# Engineering an antibody against a DUF4258 protein

The target was a DUF4258 domain-containing protein from Candidatus Woesearchaeota archaeon.

Target sequence: MEIIFTIHAELRLKRRKILPEEVMDAVKYPEKTIKKQGKYYYQKKLNRGMIEIVCEKTENSLNIITVYWL

Starting antibody Fv, with heavy (HC) and light (LC) chains each numbered sequentially: VH: EVQLQQSGPELVKPGASVKISCKASGYTFTYYLMNWMKQSPEKSLEWIGEIDPRNGKTTDNQKFKAKATLTVDKSSSTAYMQLKSLTSEDSAVYYCARELLEYWGQGTSVTVSS VL: DIVLTQSPASLAVSLGQRATISCRASESLYYSGYNQLQWYQQKPGQPPKVLIYAASNLESGVPARFSGSGSGTDFSLNIHPVEEDDIAMYFCQQDKNDPYTFGGGTKLEIK

Computed backbone of the complex, before any changes:
Amino acid sequence: MEIIFTIHAELRLKRRKILPEEVMDAVKYPEKTIKKQGKYYYQKKLNRGMIEIVCEKTENSLNIITVYWL
Amino acid sequence: EVQLQQSGPELVKPGASVKISCKASGYTFTYYLMNWMKQSPEKSLEWIGEIDPRNGKTTDNQKFKAKATLTVDKSSSTAYMQLKSLTSEDSAVYYCARELLEYWGQGTSVTVSS
Amino acid sequence: DIVLTQSPASLAVSLGQRATISCRASESLYYSGYNQLQWYQQKPGQPPKVLIYAASNLESGVPARFSGSGSGTDFSLNIHPVEEDDIAMYFCQQDKNDPYTFGGGTKLEIK
């Protein structure tokens, strides 16, 4: 399963002060997973707050739509 | 289709306050930060600040911190900017724009006259 | 604050020719793999419209005759061939550091 970021998604991570490695960890080892209307929501607690990652799955990839602080 | 629809023009007197709205449609409002910009009559653009619609947390340009207050209403997918203690120097067109400044509202003209 | 200096302030170009607009930053805009510099077009009475993001990436729906180049502190917007529809103001903008800042603008006219 390959994790994919668009350029816009990477730029938003920078704007939001979230590291790509934190996102990759959260999708691999989430504390909570929600599946809703074809999308996956992974939640992970970081030292400085909680993040939620919104993804779409394809056959071979996990496409990161957005990541935000809860 | 992503759209940002702003409230209409404002003609106000010095010392008054105004509250400009920016209604988002065509995307999930809480997924993206919202920015506000000022464009002076000489066409210079200035960033006022940004707000996180999930929690209301802002990052403000210090120049505008005493002038502008940013808020959101998640239930109506609407961002607001309140400008207070208006002077003629606040006469400008104000824009909202989505997080990376990739989608802009149509602008709200504020005219402060005595 | 990062200062963006655009040149020229105005530019008149014949239809079908090349227009080149420069943006110089007071410090490097490079951060973590990207140059944090955008280009916008603003036609009279309209909001700005993004053309180029991260220095050289064409925004979806923007004609290929627009291109961005440069890195670090020196950036250019190229329009070739220039068309009547390109009469507008053009701005560069940085989002490397807050406060985010804009260039002073370049007016493009057809001569």

The structures were modeled, and every binding effect is a prediction drawn from them rather than a measurement.

## 1. HC Y32R and HC E99D

The predicted outcome of HC Y32R with HC E99D was a loss of binding, so the starting antibody remained the current lead. In CDR-H1, HC Tyr32 had rested against target Arg12, whereas arginine put a positive charge beside target Arg12 and Arg16. The shorter HC Asp99 in CDR-H3 formed salt bridges with those arginines, making repulsion the likelier cause, though neither change was tested alone.

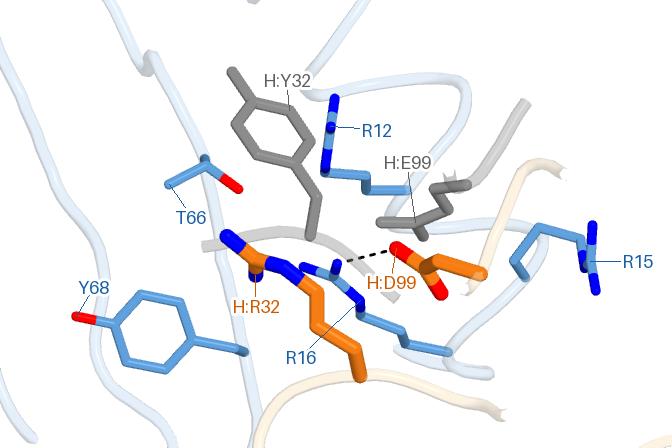
HC E99D and HC Y32R near target Arg12, Arg15 and Arg16, with old side chains gray, new ones orange and target residues blue. The close-ups each come from a single predicted structure, whose polar contacts are dashed; the description keeps to bonds found in a majority of the models.

## 2. LC Q36L

The modeled effect of LC Q36L on binding was an improvement. In CDR-L1, LC Gln36 had only grazed target Leu11 and Lys14. Leucine settled against that lysine, probably because it suited the hydrocarbon stretch below the charged tip. A backbone hydrogen bond to target Lys14 also shifted from LC Ser32 to LC Lys96. This candidate became the current lead.

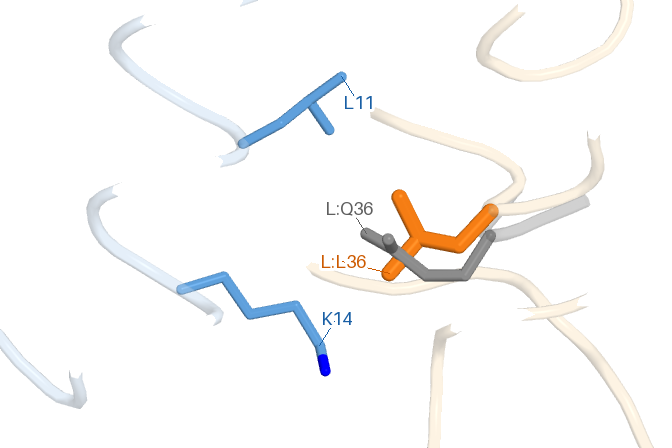
LC Q36L beside target Leu11 and Lys14.

## 3. HC Y31Q and LC Y100W

Together, HC Y31Q and LC Y100W compromised predicted affinity and were dropped. HC Tyr31 in CDR-H1 had covered target Val54, Ile65, Thr66 and Tyr68 and hydrogen-bonded to target Tyr41. Glutamine left only backbone hydrogen bonds, to target Arg12 and Arg16. LC Trp100 in CDR-L3 lay against target Arg15 as tyrosine had. Either the lost packing or the bulkier ring could have been responsible.

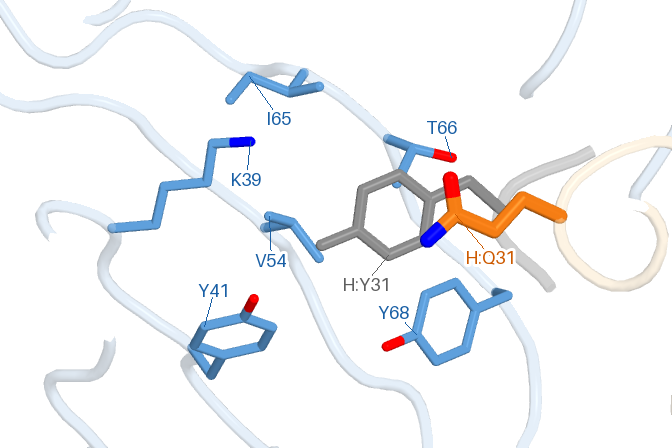
HC Y31Q with target Tyr41, Val54, Ile65, Thr66 and Tyr68.

## 4. HC E99L

The HC E99L variant was predicted to bind far less tightly than the current lead and was discarded. HC Glu99 had leaned on target Arg12, made a backbone hydrogen bond to target Arg15 and formed a salt bridge with target Arg16. The variant could not be placed reliably, so its contacts were unknown. Removing a negative charge from this arginine cluster plausibly cost an anchor.

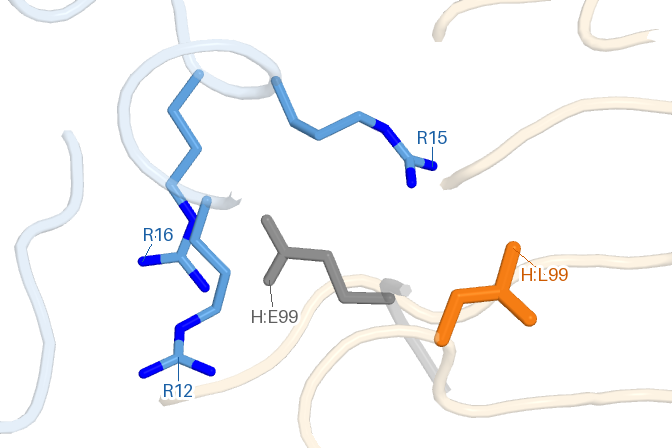
HC E99L overlaid on the earlier design's pose, with target Arg12, Arg15 and Arg16.

## 5. HC L100Y and LC Y31E

The computed outcome of HC L100Y with LC Y31E was a large loss of binding. HC Leu100 in CDR-H3 had nestled against the target's helical residues His8, Leu11 and Arg12. Tyrosine hydrogen-bonded to the helix backbone but traded target His8 for Arg15. In CDR-L1, LC Glu31 scarcely reached target Lys14, where the ring had rested. HC Glu99 and LC Lys96 also lost backbone hydrogen bonds, suggesting a disturbed fit. Neither change was kept.

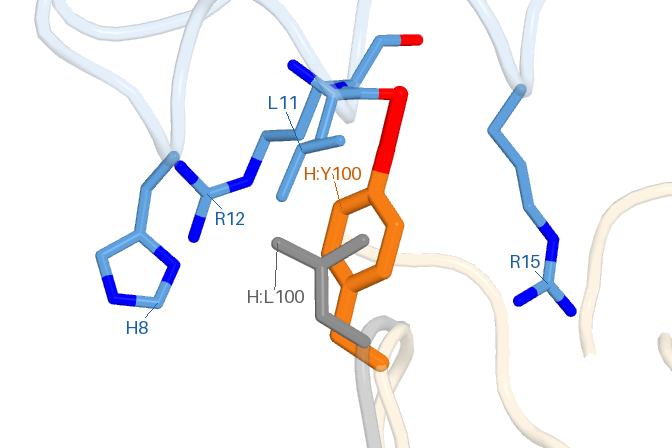
HC L100Y among target His8, Leu11, Arg12 and Arg15.

## 6. HC E99N

Judged against the current lead, the effect of HC E99N was a large reduction in predicted binding, and it was rejected. Where glutamate had engaged target Arg12, Arg15 and Arg16, asparagine gave no dependable binding geometry. With polar and greasy replacements both faring badly, the negative charge looked like the important property.

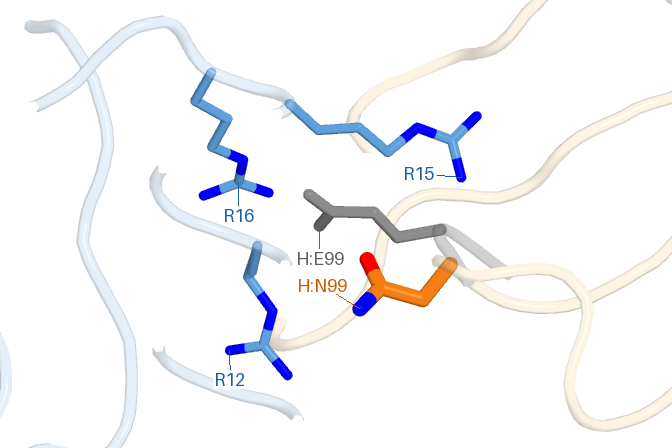
HC E99N with target Arg12, Arg15 and Arg16.

## 7. LC Y34F and LC Y100Q

LC Y34F and LC Y100Q left predicted affinity about the same, and the current lead stood. LC Phe34 in CDR-L1 still covered target Ile7, Glu10 and Leu11, but lacked tyrosine's hydrogen bond to the glutamate. LC Gln100 largely let go of target Arg15, which also lost bonds to HC Glu99 and LC Asp95. New contacts from LC Tyr53 and LC Ala54 to target Leu11 may have compensated.

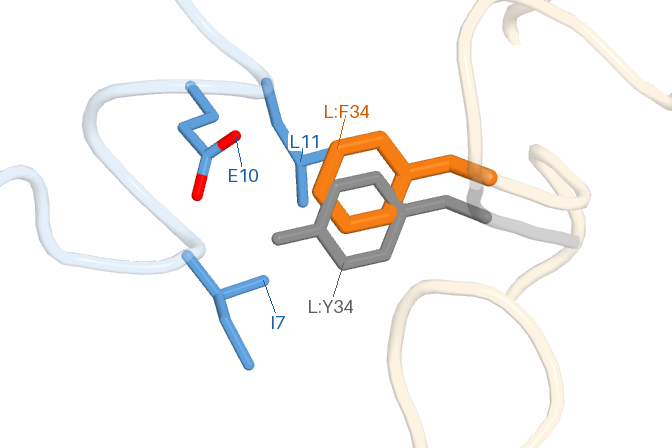
LC Y34F beside target Ile7, Glu10 and Leu11.

## 8. HC N55S and HC L100F

The candidate carrying HC N55S and HC L100F was expected to bind far less tightly and was set aside. In CDR-H2, serine gave up only the faint contact of HC Asn55 with target Trp69 and Leu70. HC Phe100, like tyrosine earlier, exchanged target His8 for Arg15, while HC Tyr31 and HC Glu99 lost contacts. The recurrence suggested that a ring fitted poorly in leucine's place, though neither aromatic was tried alone.

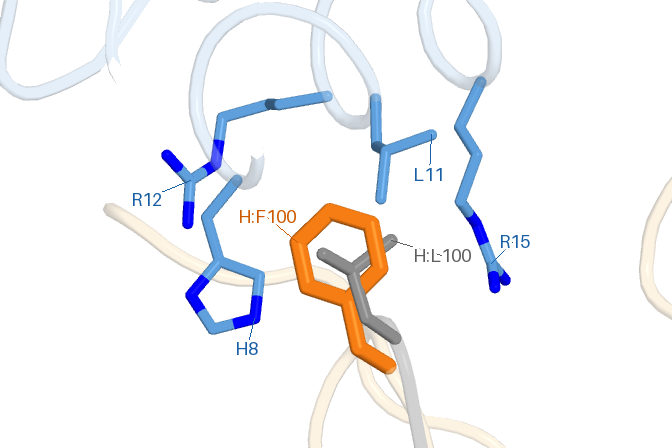
HC L100F among target His8, Leu11, Arg12 and Arg15.

## 9. HC T30L and LC Y31F

The outcome of HC T30L with LC Y31F was no real change in modeled binding, and neither was retained. HC Thr30 in CDR-H1 had just brushed target Tyr68, and leucine found no lasting partner. LC Phe31 preserved the ring contact with target Lys14. That lysine gained LC Tyr34 as a neighbor while losing LC Leu36 and LC Lys96, apparently an even trade.

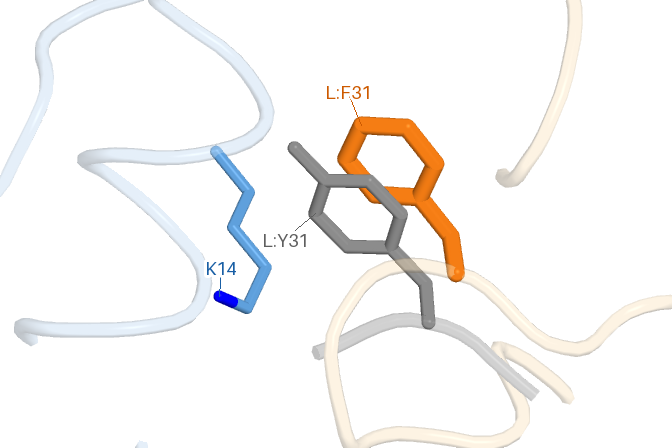
LC Y31F next to target Lys14.

## 10. HC D52N

The predicted effect of HC D52N was neutral, leaving the current lead in place. Aspartate and asparagine alike only skimmed target Trp69, so the charge at this CDR-H2 position seemed to matter little here.

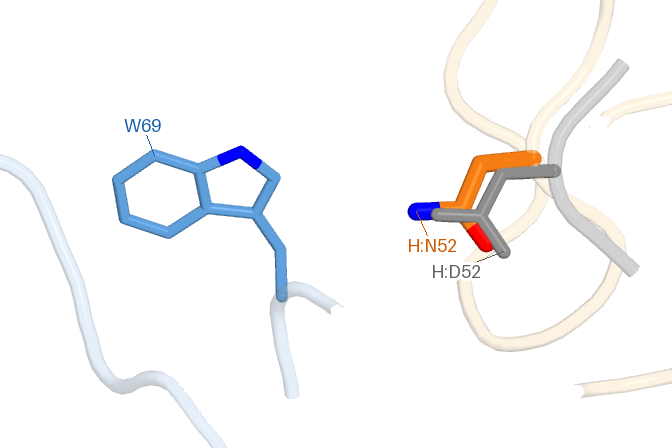
HC D52N near target Trp69.

## 11. LC Y31F

On its own, LC Y31F spared predicted affinity but was not adopted. Phenylalanine lay against target Lys14 just as tyrosine had, implying that the hydroxyl was dispensable.

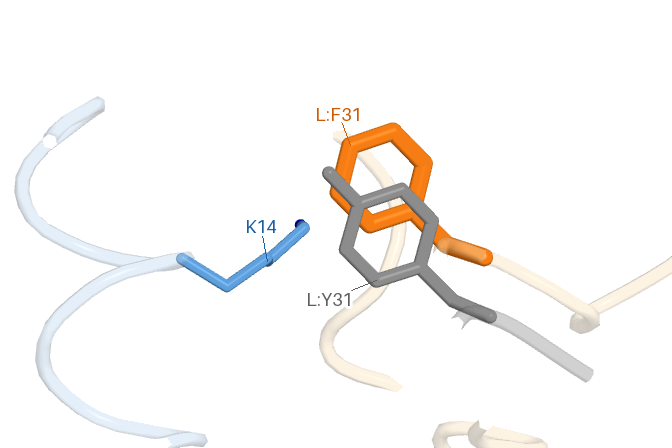
LC Y31F with target Lys14.

## 12. HC Y31I and HC L100Y

The variant with HC Y31I and HC L100Y was computed to bind far less tightly and went no further. It replaced both the tyrosine covering the patch around target Tyr68 and the leucine on the target helix. The complex was too uncertain to reveal new contacts. The result fitted the poor showing of rings at HC position 100, although isoleucine may have contributed.

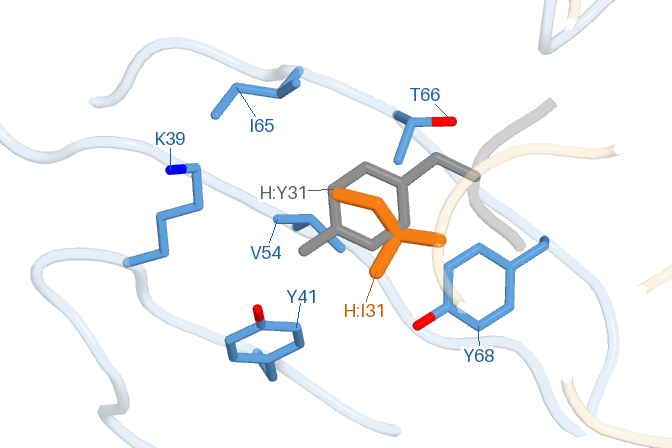
HC Y31I with target Tyr41, Val54, Ile65, Thr66 and Tyr68.

## 13. HC Y31D and HC E50D

The predicted outcome of HC Y31D with HC E50D was a gain in binding. HC Asp31 surrendered most of tyrosine's packing but touched and hydrogen-bonded to target Tyr68, with backbone hydrogen bonds to target Arg12 and Arg16. In CDR-H2, HC Asp50 kept the salt bridge to target Arg15.

Elsewhere, HC Leu33 met target Arg15, and salt bridges joined HC Glu99 to target Arg12 and LC Asp98 to target Lys17. Small acidic side chains may have let this basic surface settle closer. Both changes entered the current lead.

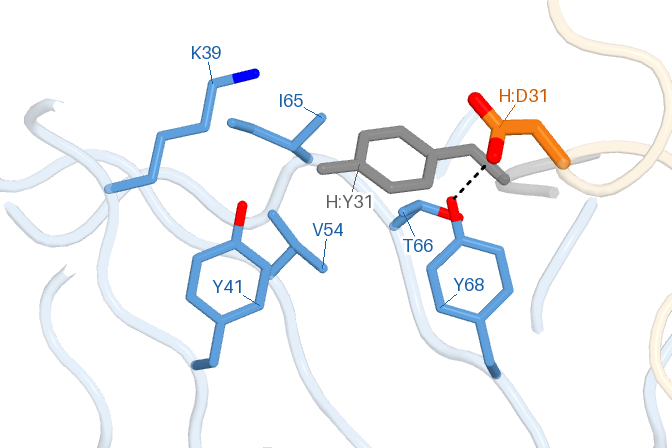
HC Y31D with target Tyr41, Val54, Ile65, Thr66 and Tyr68.

## 14. HC D50R and LC Y34K

The effect of HC D50R with LC Y34K was a steep reduction in predicted binding, and both were dropped. HC Arg50 lost the salt bridge to target Arg15, which also parted from HC Leu33 and HC Asn35. LC Lys34 formed a salt bridge with target Glu10 but gave up the ring's packing there and on target Ile7. Extra positive charge probably suited this basic target poorly.

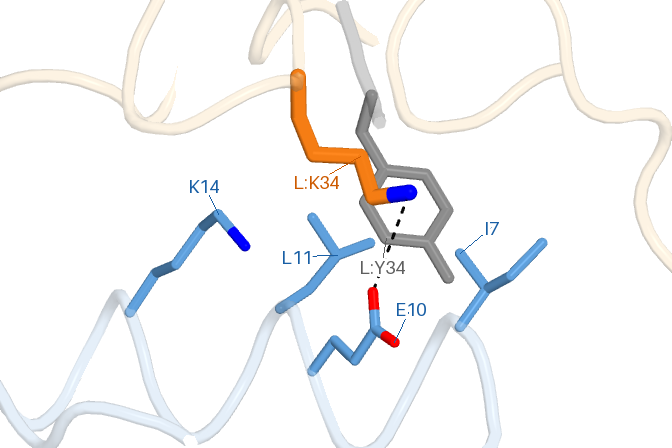
LC Y34K beside target Ile7, Glu10, Leu11 and Lys14.

## 15. HC D31W and LC Y53I

HC D31W and LC Y53I left computed affinity essentially unchanged, so the current lead held. Tryptophan spread beyond aspartate's reach, covering target Lys39, Tyr41, Val54, Ile65, Thr66 and Tyr68. In the framework, LC Ile53 maintained tyrosine's contacts with target Ile7 and His8. Salt bridges to target Arg12 and Lys17 disappeared, perhaps canceling the benefit of broader packing.

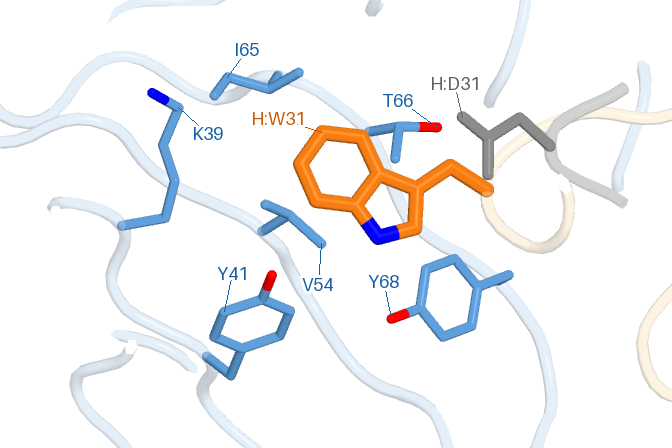
HC D31W with target Lys39, Tyr41, Val54, Ile65, Thr66 and Tyr68.

## 16. HC T59D and LC S32H

The variant with HC T59D and LC S32H was predicted to bind more tightly and became the current lead. HC Thr59 in CDR-H2 had hardly reached target loop residue Lys17, whereas aspartate formed a salt bridge with it. In CDR-L1, LC His32 rested on target Pro20, where serine had lacked a steady partner. LC Tyr100 also gained a hydrogen bond to target Lys17. Together these apparently outweighed HC Asp31 losing target Tyr68.

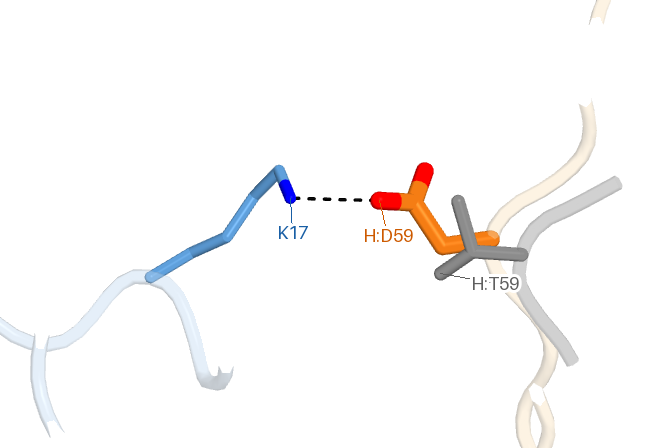
HC T59D beside target Lys17.

## 17. LC Y53N and LC K96S

The modeled outcome of LC Y53N with LC K96S was a loss of binding, and neither was kept. LC Tyr53 had covered target Ile7, His8 and Leu11; asparagine hydrogen-bonded to the histidine but packed only against the leucine. LC Ser96 in CDR-L3 preserved the backbone hydrogen bond to target Lys14. Reduced packing and lost hydrogen bonds to target Glu10 and Lys17 may have outweighed salt bridges gained by HC Asp50 and HC Asp52, but the contacts gave no clear answer.

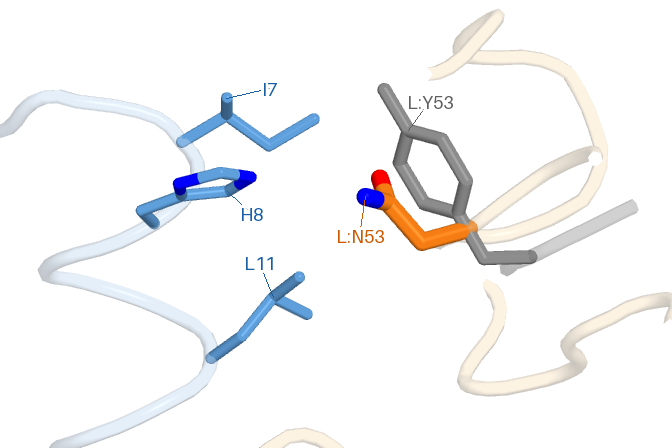
LC Y53N near target Ile7, His8 and Leu11.

## The best design and what this target wants

Candidate 16 was the overall best, with far better predicted binding than the start. It carried HC Y31D, HC E50D, HC T59D, LC S32H and LC Q36L.

Final sequence: VH: EVQLQQSGPELVKPGASVKISCKASGYTFTDYLMNWMKQSPEKSLEWIGDIDPRNGKTDDNQKFKAKATLTVDKSSSTAYMQLKSLTSEDSAVYYCARELLEYWGQGTSVTVSS VL: DIVLTQSPASLAVSLGQRATISCRASESLYYHGYNLLQWYQQKPGQPPKVLIYAASNLESGVPARFSGSGSGTDFSLNIHPVEEDDIAMYFCQQDKNDPYTFGGGTKLEIK

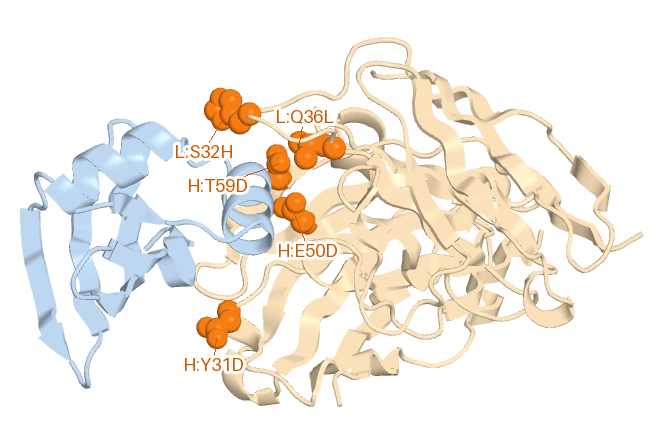
The final complex, with the target pale blue, the antibody pale orange and side chains that differ from the start as orange spheres.

The predictions favored acidic side chains facing target Arg12, Arg15, Arg16 and Lys17. HC Glu99 was the clearest anchor. LC Asp95 paired with target Arg15, as HC Asp50 did in some models, while HC Asp59 and LC Asp98 paired with target Lys17.

Along the target helix, they favored well-fitted hydrophobic contact: HC Leu100 on target Leu11 and Arg12, LC Leu36 and a ring at LC position 31 on target Lys14, and a ring at LC position 34 and a bulky hydrophobic residue at LC position 53 around target Ile7. HC position 31 was more flexible, accommodating aspartate or tryptophan.

The predictions argued most directly against neutralizing HC Glu99. From paired changes, and so with less certainty, they also discouraged aromatics at HC position 100, arginine at HC positions 32 and 50, and a small polar residue at LC position 53.